The target was a phosphotransferase system EIIB component type 2/3 domain-containing protein from Chloroflexota.

Target sequence: MGKLIVVACGAGINTSTIAEDSIRERMAKEGFTDVEVKRILMADIEGYLTRTDLVMIVSMMKIFRTFDVPVIQGMPFLIGSQTEKDVLLDKIVDVVKKV

Starting minibinder sequence: DSKMRFRLELLRDYLRMIRESGLRDYEREFRRVFREFERVYYRFVGEGGTDRDLERELLRLYAEGELIAARVLDAVIARARNQ

The predicted pose of the binder on its target:
Amino acid sequence: MGKLIVVACGAGINTSTIAEDSIRERMAKEGFTDVEVKRILMADIEGYLTRTDLVMIVSMMKIFRTFDVPVIQGMPFLIGSQTEKDVLLDKIVDVVKKV
Amino acid sequence: DSKMRFRLELLRDYLRMIRESGLRDYEREFRRVFREFERVYYRFVGEGGTDRDLERELLRLYAEGELIAARVLDAVIARARNQ
């Protein structure tokens, strides 16, 4: 069964490609061949919540509500140190492993 | 359906984000759009959630709010990179 990570961002921001690429690179490095990373708009999140293959949301806009899957704040991909980025990637790896 | 409620909830989150940013001019601009979206939203729901003109207005206001929130994010990124 495939695993879907969505990277959600606002319409006027091209910042999700950085997060998207970083996550894909780490998934490949870990040998996770069943993980798809998809960039979506923030308003599209609701339509993805019913998907059984959705394992997490990485949000480039700060959101405070909770969902049935983990939500990770993606700002460190844009402005964080490599250490902060690695911490975030480690959390993502942990989520993928537990499904 | 729940699509407009989800947009209202997103705008509430964006308002919190913008308030936390300390960018008061952006916050004032966003609150104006948010109050109008909220007003139209409750009218839309109260009239049965089927009025196409109200739906189009909600989509327009949401798009305006999302653009303001995106500009706030850009400003926060620029501020962090200049420190």
């Amino acid at each position: 069964m495939g695993k879907l990570i969505v990277v959600a961002c606002g319409a006027g921001i091209n910042t999700s490609t950085i997060a998207e690429d970083s996550i894909r690179e780490r998934m490949a490095k870990e040998g996770f061949t069943d993980v798809e990373v998809k960039r979506i708009l923030m308003a599209d999140i609701e339509g993805y919540l019913t998907r059984t293959d959705l394992v997490m949301i990485v949000s480039m806009m700060k959101i405070f509500r909770t969902f049935d899957v983990p939500v990770i704040q993606g700002m460190p991909f844009l402005i964080g140190s490599q250490t902060e980025k690695d911490v975030l990637l480690d959390k993502i790896v942990d989520v993928v492993k537990k499904v | 359906d729940s699509k407009m409620r989800f947009r209202l909830e997103l705008l509430r989150d964006y308002l919190r984000m913008i308030r936390e940013s300390g960018l008061r001019d952006y916050e004032r601009e966003f609150r104006r759009v948010f109050r109008e979206f909220e007003r139209v939203y409750y009218r839309f729901v109260g009239e049965g959630g089927t009025d196409r003109d109200l739906e189009r207005e909600l989509l327009r206001l949401y798009a305006e709010g999302e653009l303001i929130a995106a500009r706030v994010l850009d400003a926060v990124i620029a501020r962090a990179r200049n420190q």

All structures and changes in binding described here were predicted by computation, and none was measured.

## Candidate 1: position 3

The starting design served as the first template, the design against which a candidate was compared. Lysine 3, in the binder's first helix, was changed to asparagine. The lysine had only grazed Glu46 of the target.

Predicted binding was essentially unchanged, and the template was retained. Asn3 also lay at the margin of target Glu46, while binder Ser2 lost its hydrogen bond to that residue. Neither the positive charge nor the neighbouring hydrogen bond appeared to contribute much.

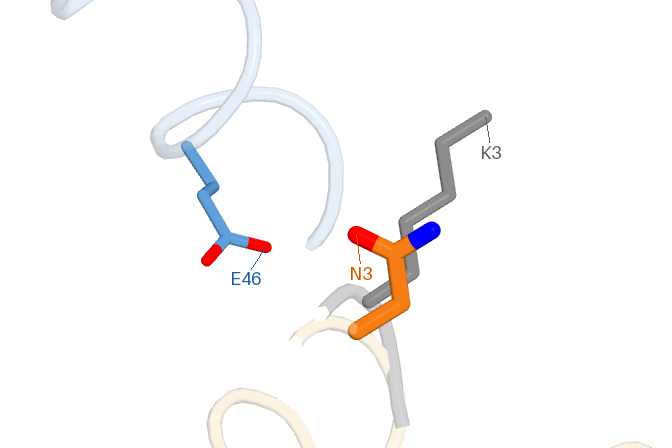
Lysine 3 to asparagine near target Glu46, with the old side chain in gray, the new one in orange and target residues in blue. In every panel, a dashed line is a polar contact in that particular model; a bond that most other predictions lack is treated as absent in the text.

## Candidate 2: position 20

Glutamate 20, farther along the first helix, was changed to glutamine. It had formed a salt bridge with Lys62 in a target loop.

This candidate underperformed in silico and was set aside. Gln20 made only glancing contact with target Lys62 and Phe64. Binder Met17 also lost contact with target Lys62, and binder Asp13 lost both its contact with target Ile63 and its hydrogen bond to the Phe64 backbone. Glutamine resembles glutamate in size but is neutral, so the charge had probably helped hold this part of the helix against the loop.

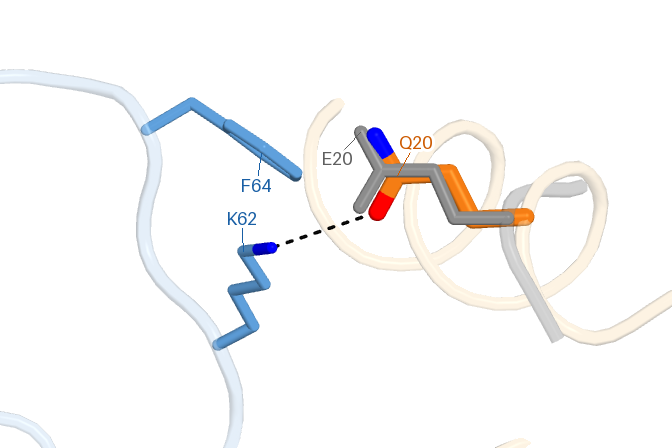
Glutamate 20 to glutamine, shown with target Lys62 and Phe64.

## Candidate 3: position 12

Arginine 12, in the first helix, was changed to glutamate. The arginine had made no consistent contact with the target.

The substitution was predicted to strengthen binding, and the candidate became the template. Glu12 likewise stayed clear of the target, and binder Ser2 lost its hydrogen bond to target Glu46, so the contacts did not explain the gain. The charge reversal may have acted through longer-range electrostatics or the stability of the helix.

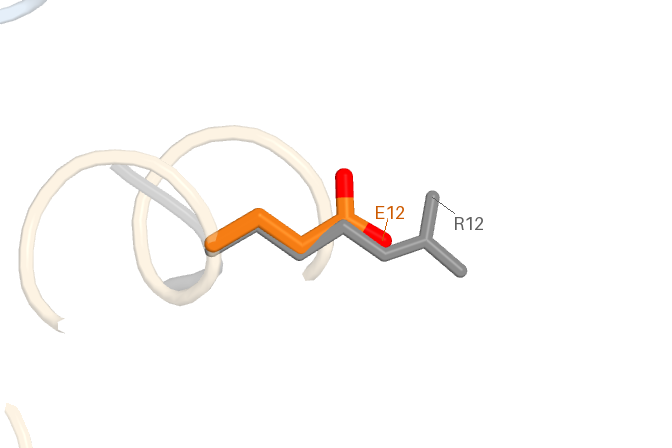
Arginine 12 to glutamate, with no target residue close enough to be drawn.

## Candidate 4: position 16

In the first helix, arginine 16 was changed to lysine. The arginine had rested against Phe64 in a target loop.

The candidate performed on a par with the template in silico and was not carried forward. Lys16 kept the contact with target Phe64. Both side chains have a flexible hydrocarbon stem that can lie against an aromatic ring, which may have made the guanidinium group of arginine dispensable.

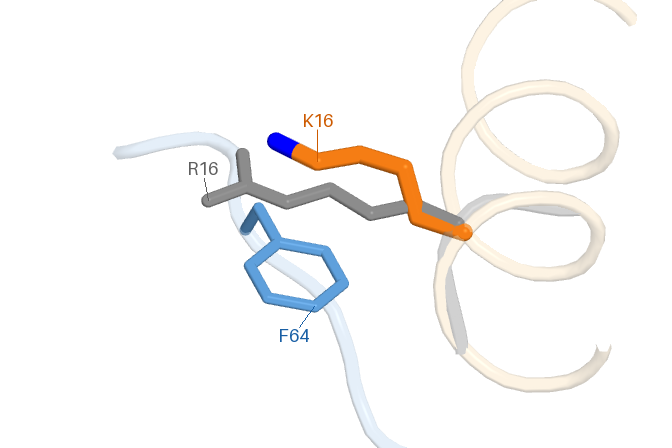
Arginine 16 to lysine beside target Phe64.

## Candidate 5: position 6

Phenylalanine 6, in the first helix, was changed to tyrosine. Its ring had nestled among target Ala43, Ile45 and Glu46, which belong to a helix, and the loop residues Arg65 and Phe67.

The candidate was expected to be a much weaker binder and was discarded. The complex could not be modelled reliably, so no contacts could be assigned to Tyr6. Tyrosine differs only by a hydroxyl group, which suggested that the site lacked either the room or a suitable partner for a polar addition to the ring.

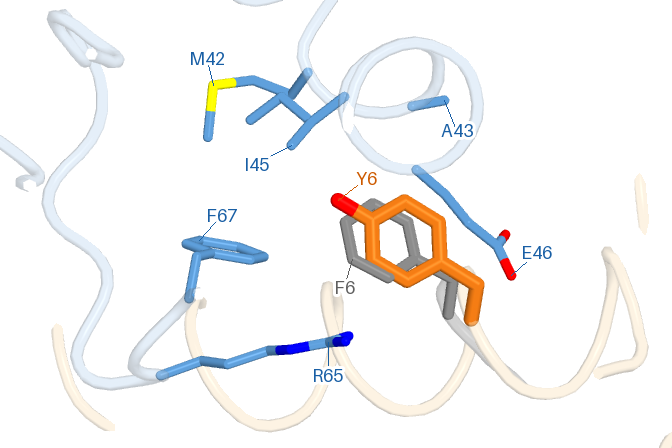
Phenylalanine 6 to tyrosine among target Met42, Ala43, Ile45, Glu46, Arg65 and Phe67.

## Candidate 6: position 20

Glutamate 20 of the first helix, still paired with target Lys62 in the template, was changed to lysine.

Predicted binding weakened sharply, and the template stood. Lys20 placed a positive charge close to that of target Lys62, and binder Met17 again lost contact with that residue. The order of preference was consistent with simple electrostatics: an acid was favored, a neutral amide was poorer, and a base, which would be repelled, was poorest.

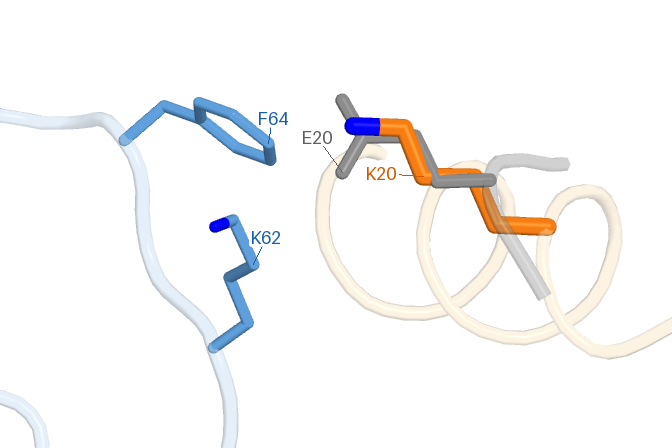
Glutamate 20 to lysine, shown with target Lys62 and Phe64.

## Candidate 7: position 6

Phenylalanine 6 was changed to isoleucine, replacing the first-helix ring that had contacted target Ala43, Ile45, Glu46, Arg65 and Phe67.

In silico, this candidate underperformed by a wide margin and was dropped. Its placement on the target was too uncertain for contacts to be read. Isoleucine is nonpolar but smaller and branched near the backbone, and it probably could not fill the space occupied by a flat ring. Hydrophobicity alone did not appear sufficient.

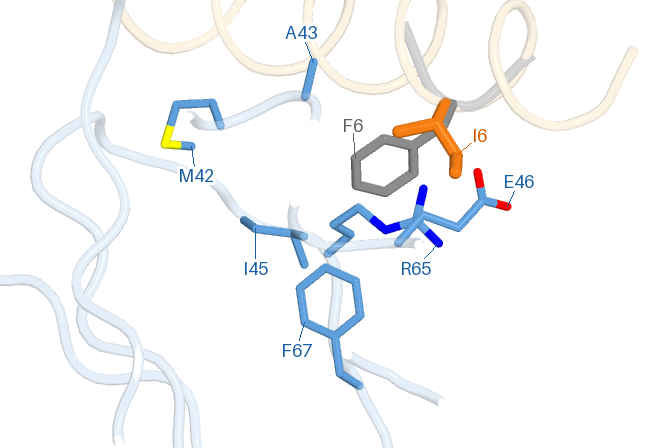
Phenylalanine 6 to isoleucine, with the variant laid onto the template's pose among target Met42, Ala43, Ile45, Glu46, Arg65 and Phe67.

## Candidate 8: position 6

Phenylalanine 6 was changed to histidine at the same first-helix site, bordered by target Ala43, Ile45, Glu46, Arg65 and Phe67.

The substitution was predicted to weaken binding greatly and was not kept. No dependable arrangement of the complex emerged. Histidine retains a flat ring, but a smaller and more polar one. Together, tyrosine, isoleucine and histidine suggested that the site required both the shape and the nonpolar character of phenylalanine.

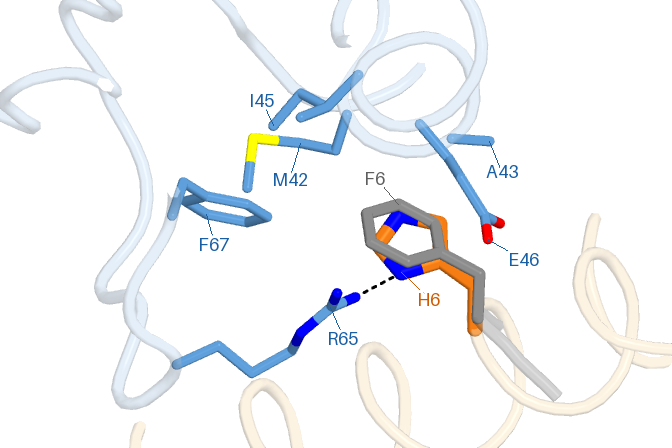
Phenylalanine 6 to histidine among target Met42, Ala43, Ile45, Glu46, Arg65 and Phe67.

## Candidate 9: position 70

Alanine 70, in the binder's third helix, was changed to valine. Its methyl group had touched Ile13 in a target loop.

This candidate outperformed the template in silico and replaced it. Val70 lay against target Gly10 and Met61, which belong to separate loops. The slightly larger nonpolar side chain probably filled space that alanine had left open between them.

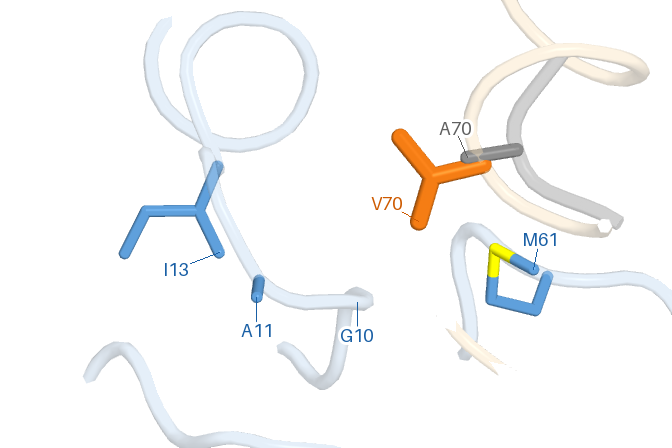
Alanine 70 to valine, shown with target Gly10, Ala11, Ile13 and Met61.

## Candidate 10: position 16

Arginine 16, which lay against target Phe64 from the first helix, was changed to glutamine.

The candidate was expected to bind about as well as the template, which remained in place. Gln16 preserved the contact with target Phe64. Since lysine and neutral glutamine were both tolerated, the contact seemed to depend more on a reasonably long side chain than on positive charge.

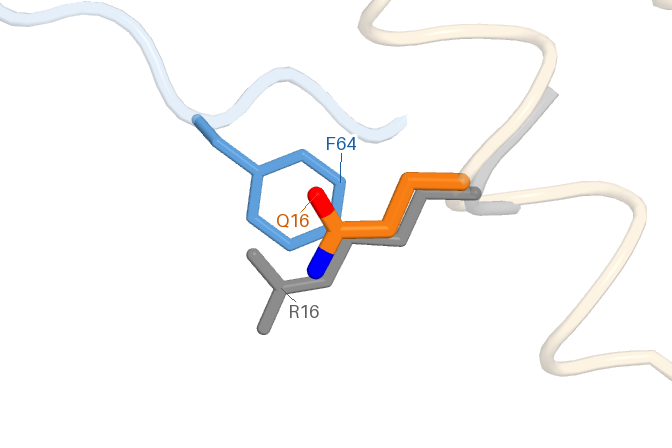
Arginine 16 to glutamine beside target Phe64.

## Candidate 11: position 2

Serine 2, at the beginning of the first helix, was changed to asparagine. In this template the serine only brushed target Glu46.

No appreciable change in binding was predicted, and the substitution was not adopted. Asn2 remained just as peripheral to target Glu46. As with position 3, the tip of the helix appeared to tolerate an exchange of polar residues.

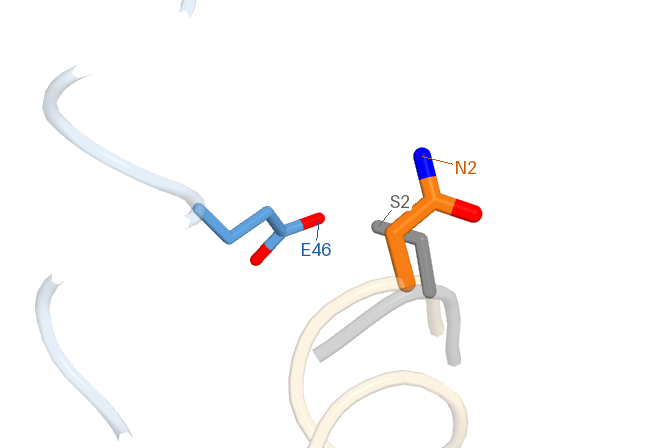
Serine 2 to asparagine near target Glu46.

## Candidate 12: positions 3, 9 and 73

Three substitutions were made together: lysine 3 to arginine and glutamate 9 to leucine in the first helix, and leucine 73 to glutamine in the third. Lys3 had skimmed target Glu46, Glu9 had lain against target Arg65 and formed a salt bridge with it, and Leu73 had contacted Met75 in a target helix.

The combination was expected to be a stronger binder and became the template, with all three substitutions retained. Arg3 stayed marginal to target Glu46. Leu9 gave up the salt bridge but still lay against target Arg65 and hydrogen-bonded to it through the binder backbone. Gln73 kept the contact with target Met75, added one with Met61, and formed hydrogen bonds to the backbone of Met60 and Lys62. Binder Asp13 also gained a hydrogen bond to the backbone of target Arg65.

A glutamine amide can satisfy exposed backbone groups in a loop, as leucine cannot, which offered one plausible explanation. None of the substitutions was tested alone, however, so the gain could not be assigned to any one of them.

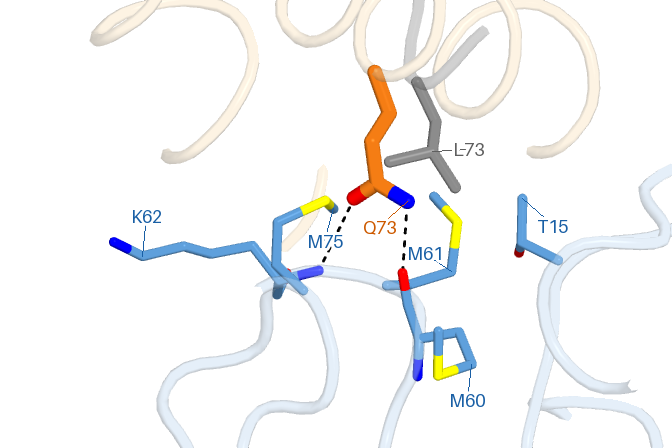
Leucine 73 to glutamine, shown with target Thr15, Met60, Met61, Lys62 and Met75.

## Candidate 13: position 13

Aspartate 13, in the first helix, was changed to tyrosine. The aspartate had contacted target Ile63 and Phe64, hydrogen-bonded to the backbone of Phe64 and Arg65, and formed a salt bridge with Arg65.

A large loss of binding was predicted, and the candidate was set aside. Tyr13 touched target Ile63, Phe64 and Arg65 but made none of the polar interactions. In addition, binder Met17 lost contact with target Lys62, and binder Gln73 lost its hydrogen bond to the Lys62 backbone. The compact carboxylate had probably anchored this loop, whereas the bulky ring may have displaced it.

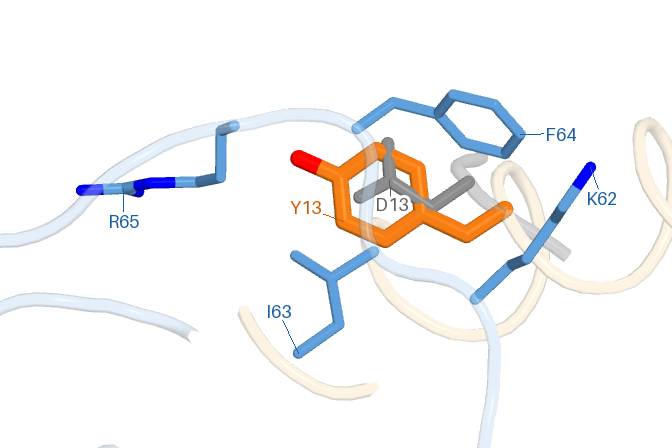
Aspartate 13 to tyrosine alongside target Lys62, Ile63, Phe64 and Arg65.

## Candidate 14: positions 10, 14 and 73

This candidate combined leucine 10 to tyrosine and tyrosine 14 to glutamate in the first helix with glutamine 73 to lysine in the third. Leu10 had contacted target Met42, and Tyr14 had contacted target Met61. Gln73 had touched target Met61 and Met75 while hydrogen-bonding to the backbone of Met60 and Lys62.

It underperformed severely in silico and was discarded. The modelled complex was too uncertain to show new contacts. Added bulk at position 10, charge beside a methionine at position 14, or loss of the amide at position 73 could each have been responsible, and their effects could not be separated.

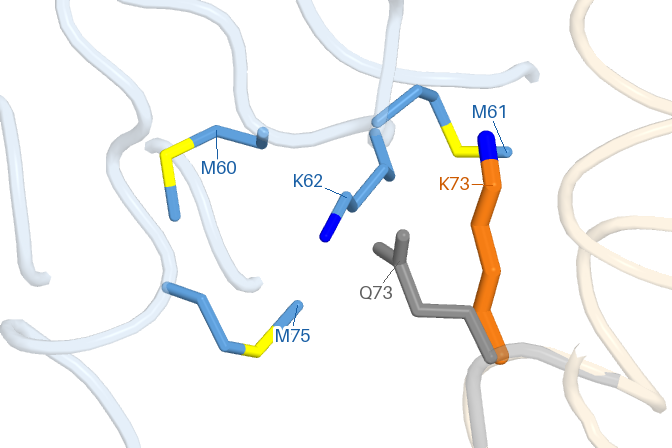
Glutamine 73 to lysine, with the variant laid onto the template's pose near target Met60, Met61, Lys62 and Met75.

## Candidate 15: position 66

Glutamate 66, in the third helix, was changed to leucine. It had lain against Gly10 in a target loop and hydrogen-bonded to the backbone of the adjacent Ala11.

The candidate was expected to be a far weaker binder, so the template was kept. It could not be positioned on the target with confidence. A leucine side chain cannot accept a hydrogen bond and would probably have left the loop's backbone amide without a partner.

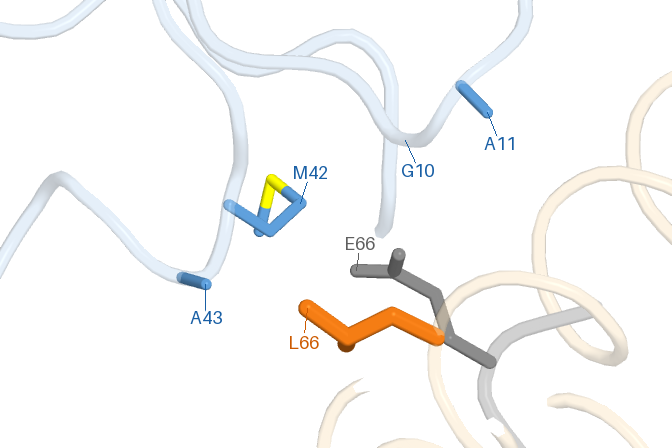
Glutamate 66 to leucine, shown with target Gly10, Ala11, Met42 and Ala43.

## Candidate 16: position 66

Glutamate 66, the third-helix residue touching target Gly10 and bonded to the Ala11 backbone, was changed to lysine.

This substitution was predicted to weaken binding drastically and was not carried forward. The modelling gave no trustworthy complex. Lysine is polar, but its side chain donates hydrogen bonds rather than accepting them. The results for leucine and lysine were both consistent with a need for an acceptor, perhaps a negatively charged one, facing this loop.

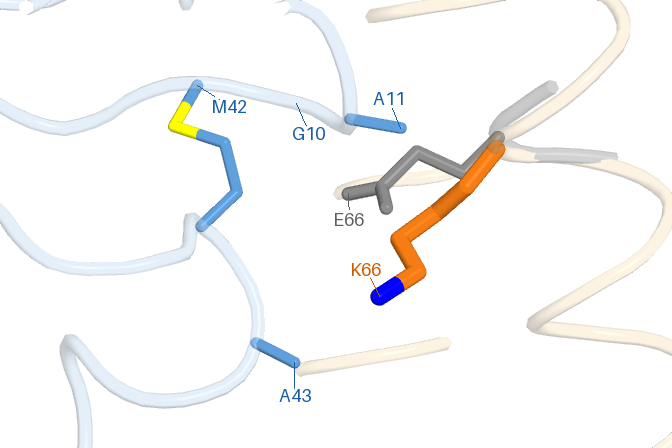
Glutamate 66 to lysine, shown with target Gly10, Ala11, Met42 and Ala43.

## Candidate 17: position 14

Tyrosine 14, in the first helix, was changed to phenylalanine. Its ring had rested on Met61 in a target loop.

The candidate roughly matched the template in silico and did not replace it. Phe14 maintained the contact with target Met61, although binder Val70 no longer touched target Gly10. The ring appeared to supply the useful contact, with little contribution from the hydroxyl.

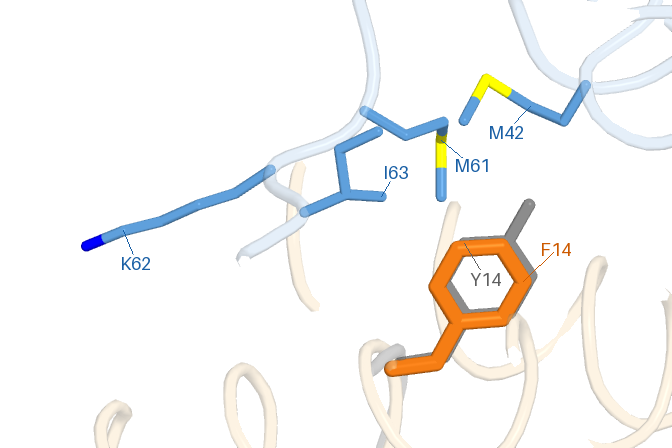
Tyrosine 14 to phenylalanine, shown with target Met42, Met61, Lys62 and Ile63.

## Final design and target preferences

The best design overall was candidate 12. It carried lysine 3 to arginine, glutamate 9 to leucine, arginine 12 to glutamate, alanine 70 to valine and leucine 73 to glutamine. Its interface was modelled with confidence, and it was predicted to bind much more strongly than the starting design.

Final sequence: DSRMRFRLLLLEDYLRMIRESGLRDYEREFRRVFREFERVYYRFVGEGGTDRDLERELLRLYAEGELIAVRVQDAVIARARNQ

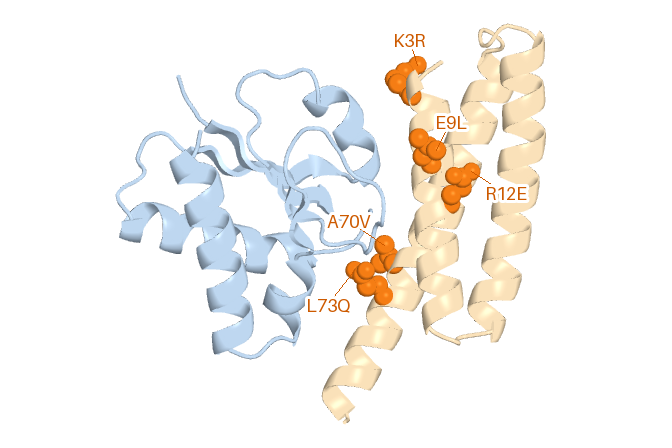
The final complex, with the target in pale blue, the binder in pale orange and side chains that differ from the start as orange spheres.

On the binder's first helix, the predictions favored phenylalanine at position 6, against target Ala43, Ile45, Glu46 and Phe67, and aspartate at position 13, engaging the backbone of target Phe64 and Arg65. Either tyrosine or phenylalanine suited position 14, beside target Met61. Glutamate was preferred at position 20, although its salt bridge to target Lys62 was absent from the final model. Glutamate was also favored over arginine at position 12, outside the contact surface, while positions 2, 3 and 16 accepted the polar alternatives tried.

On the third helix, the predictions favored glutamate at position 66, bonded to the backbone of target Ala11, and valine at position 70, which touched target Gly10, Ile13 and Met61 in the final model. Glutamine 73, bonded to the backbone of target Met60 and Lys62, was supported only as part of a combination, as was leucine 9.

Overall, the predictions favored closely fitting nonpolar side chains together with polar groups matched to the backbone of the target's loops. They argued against altering the ring at position 6, placing a positive charge next to target Lys62, or replacing the carboxylates at positions 13 and 66 with side chains unable to make the same hydrogen bonds.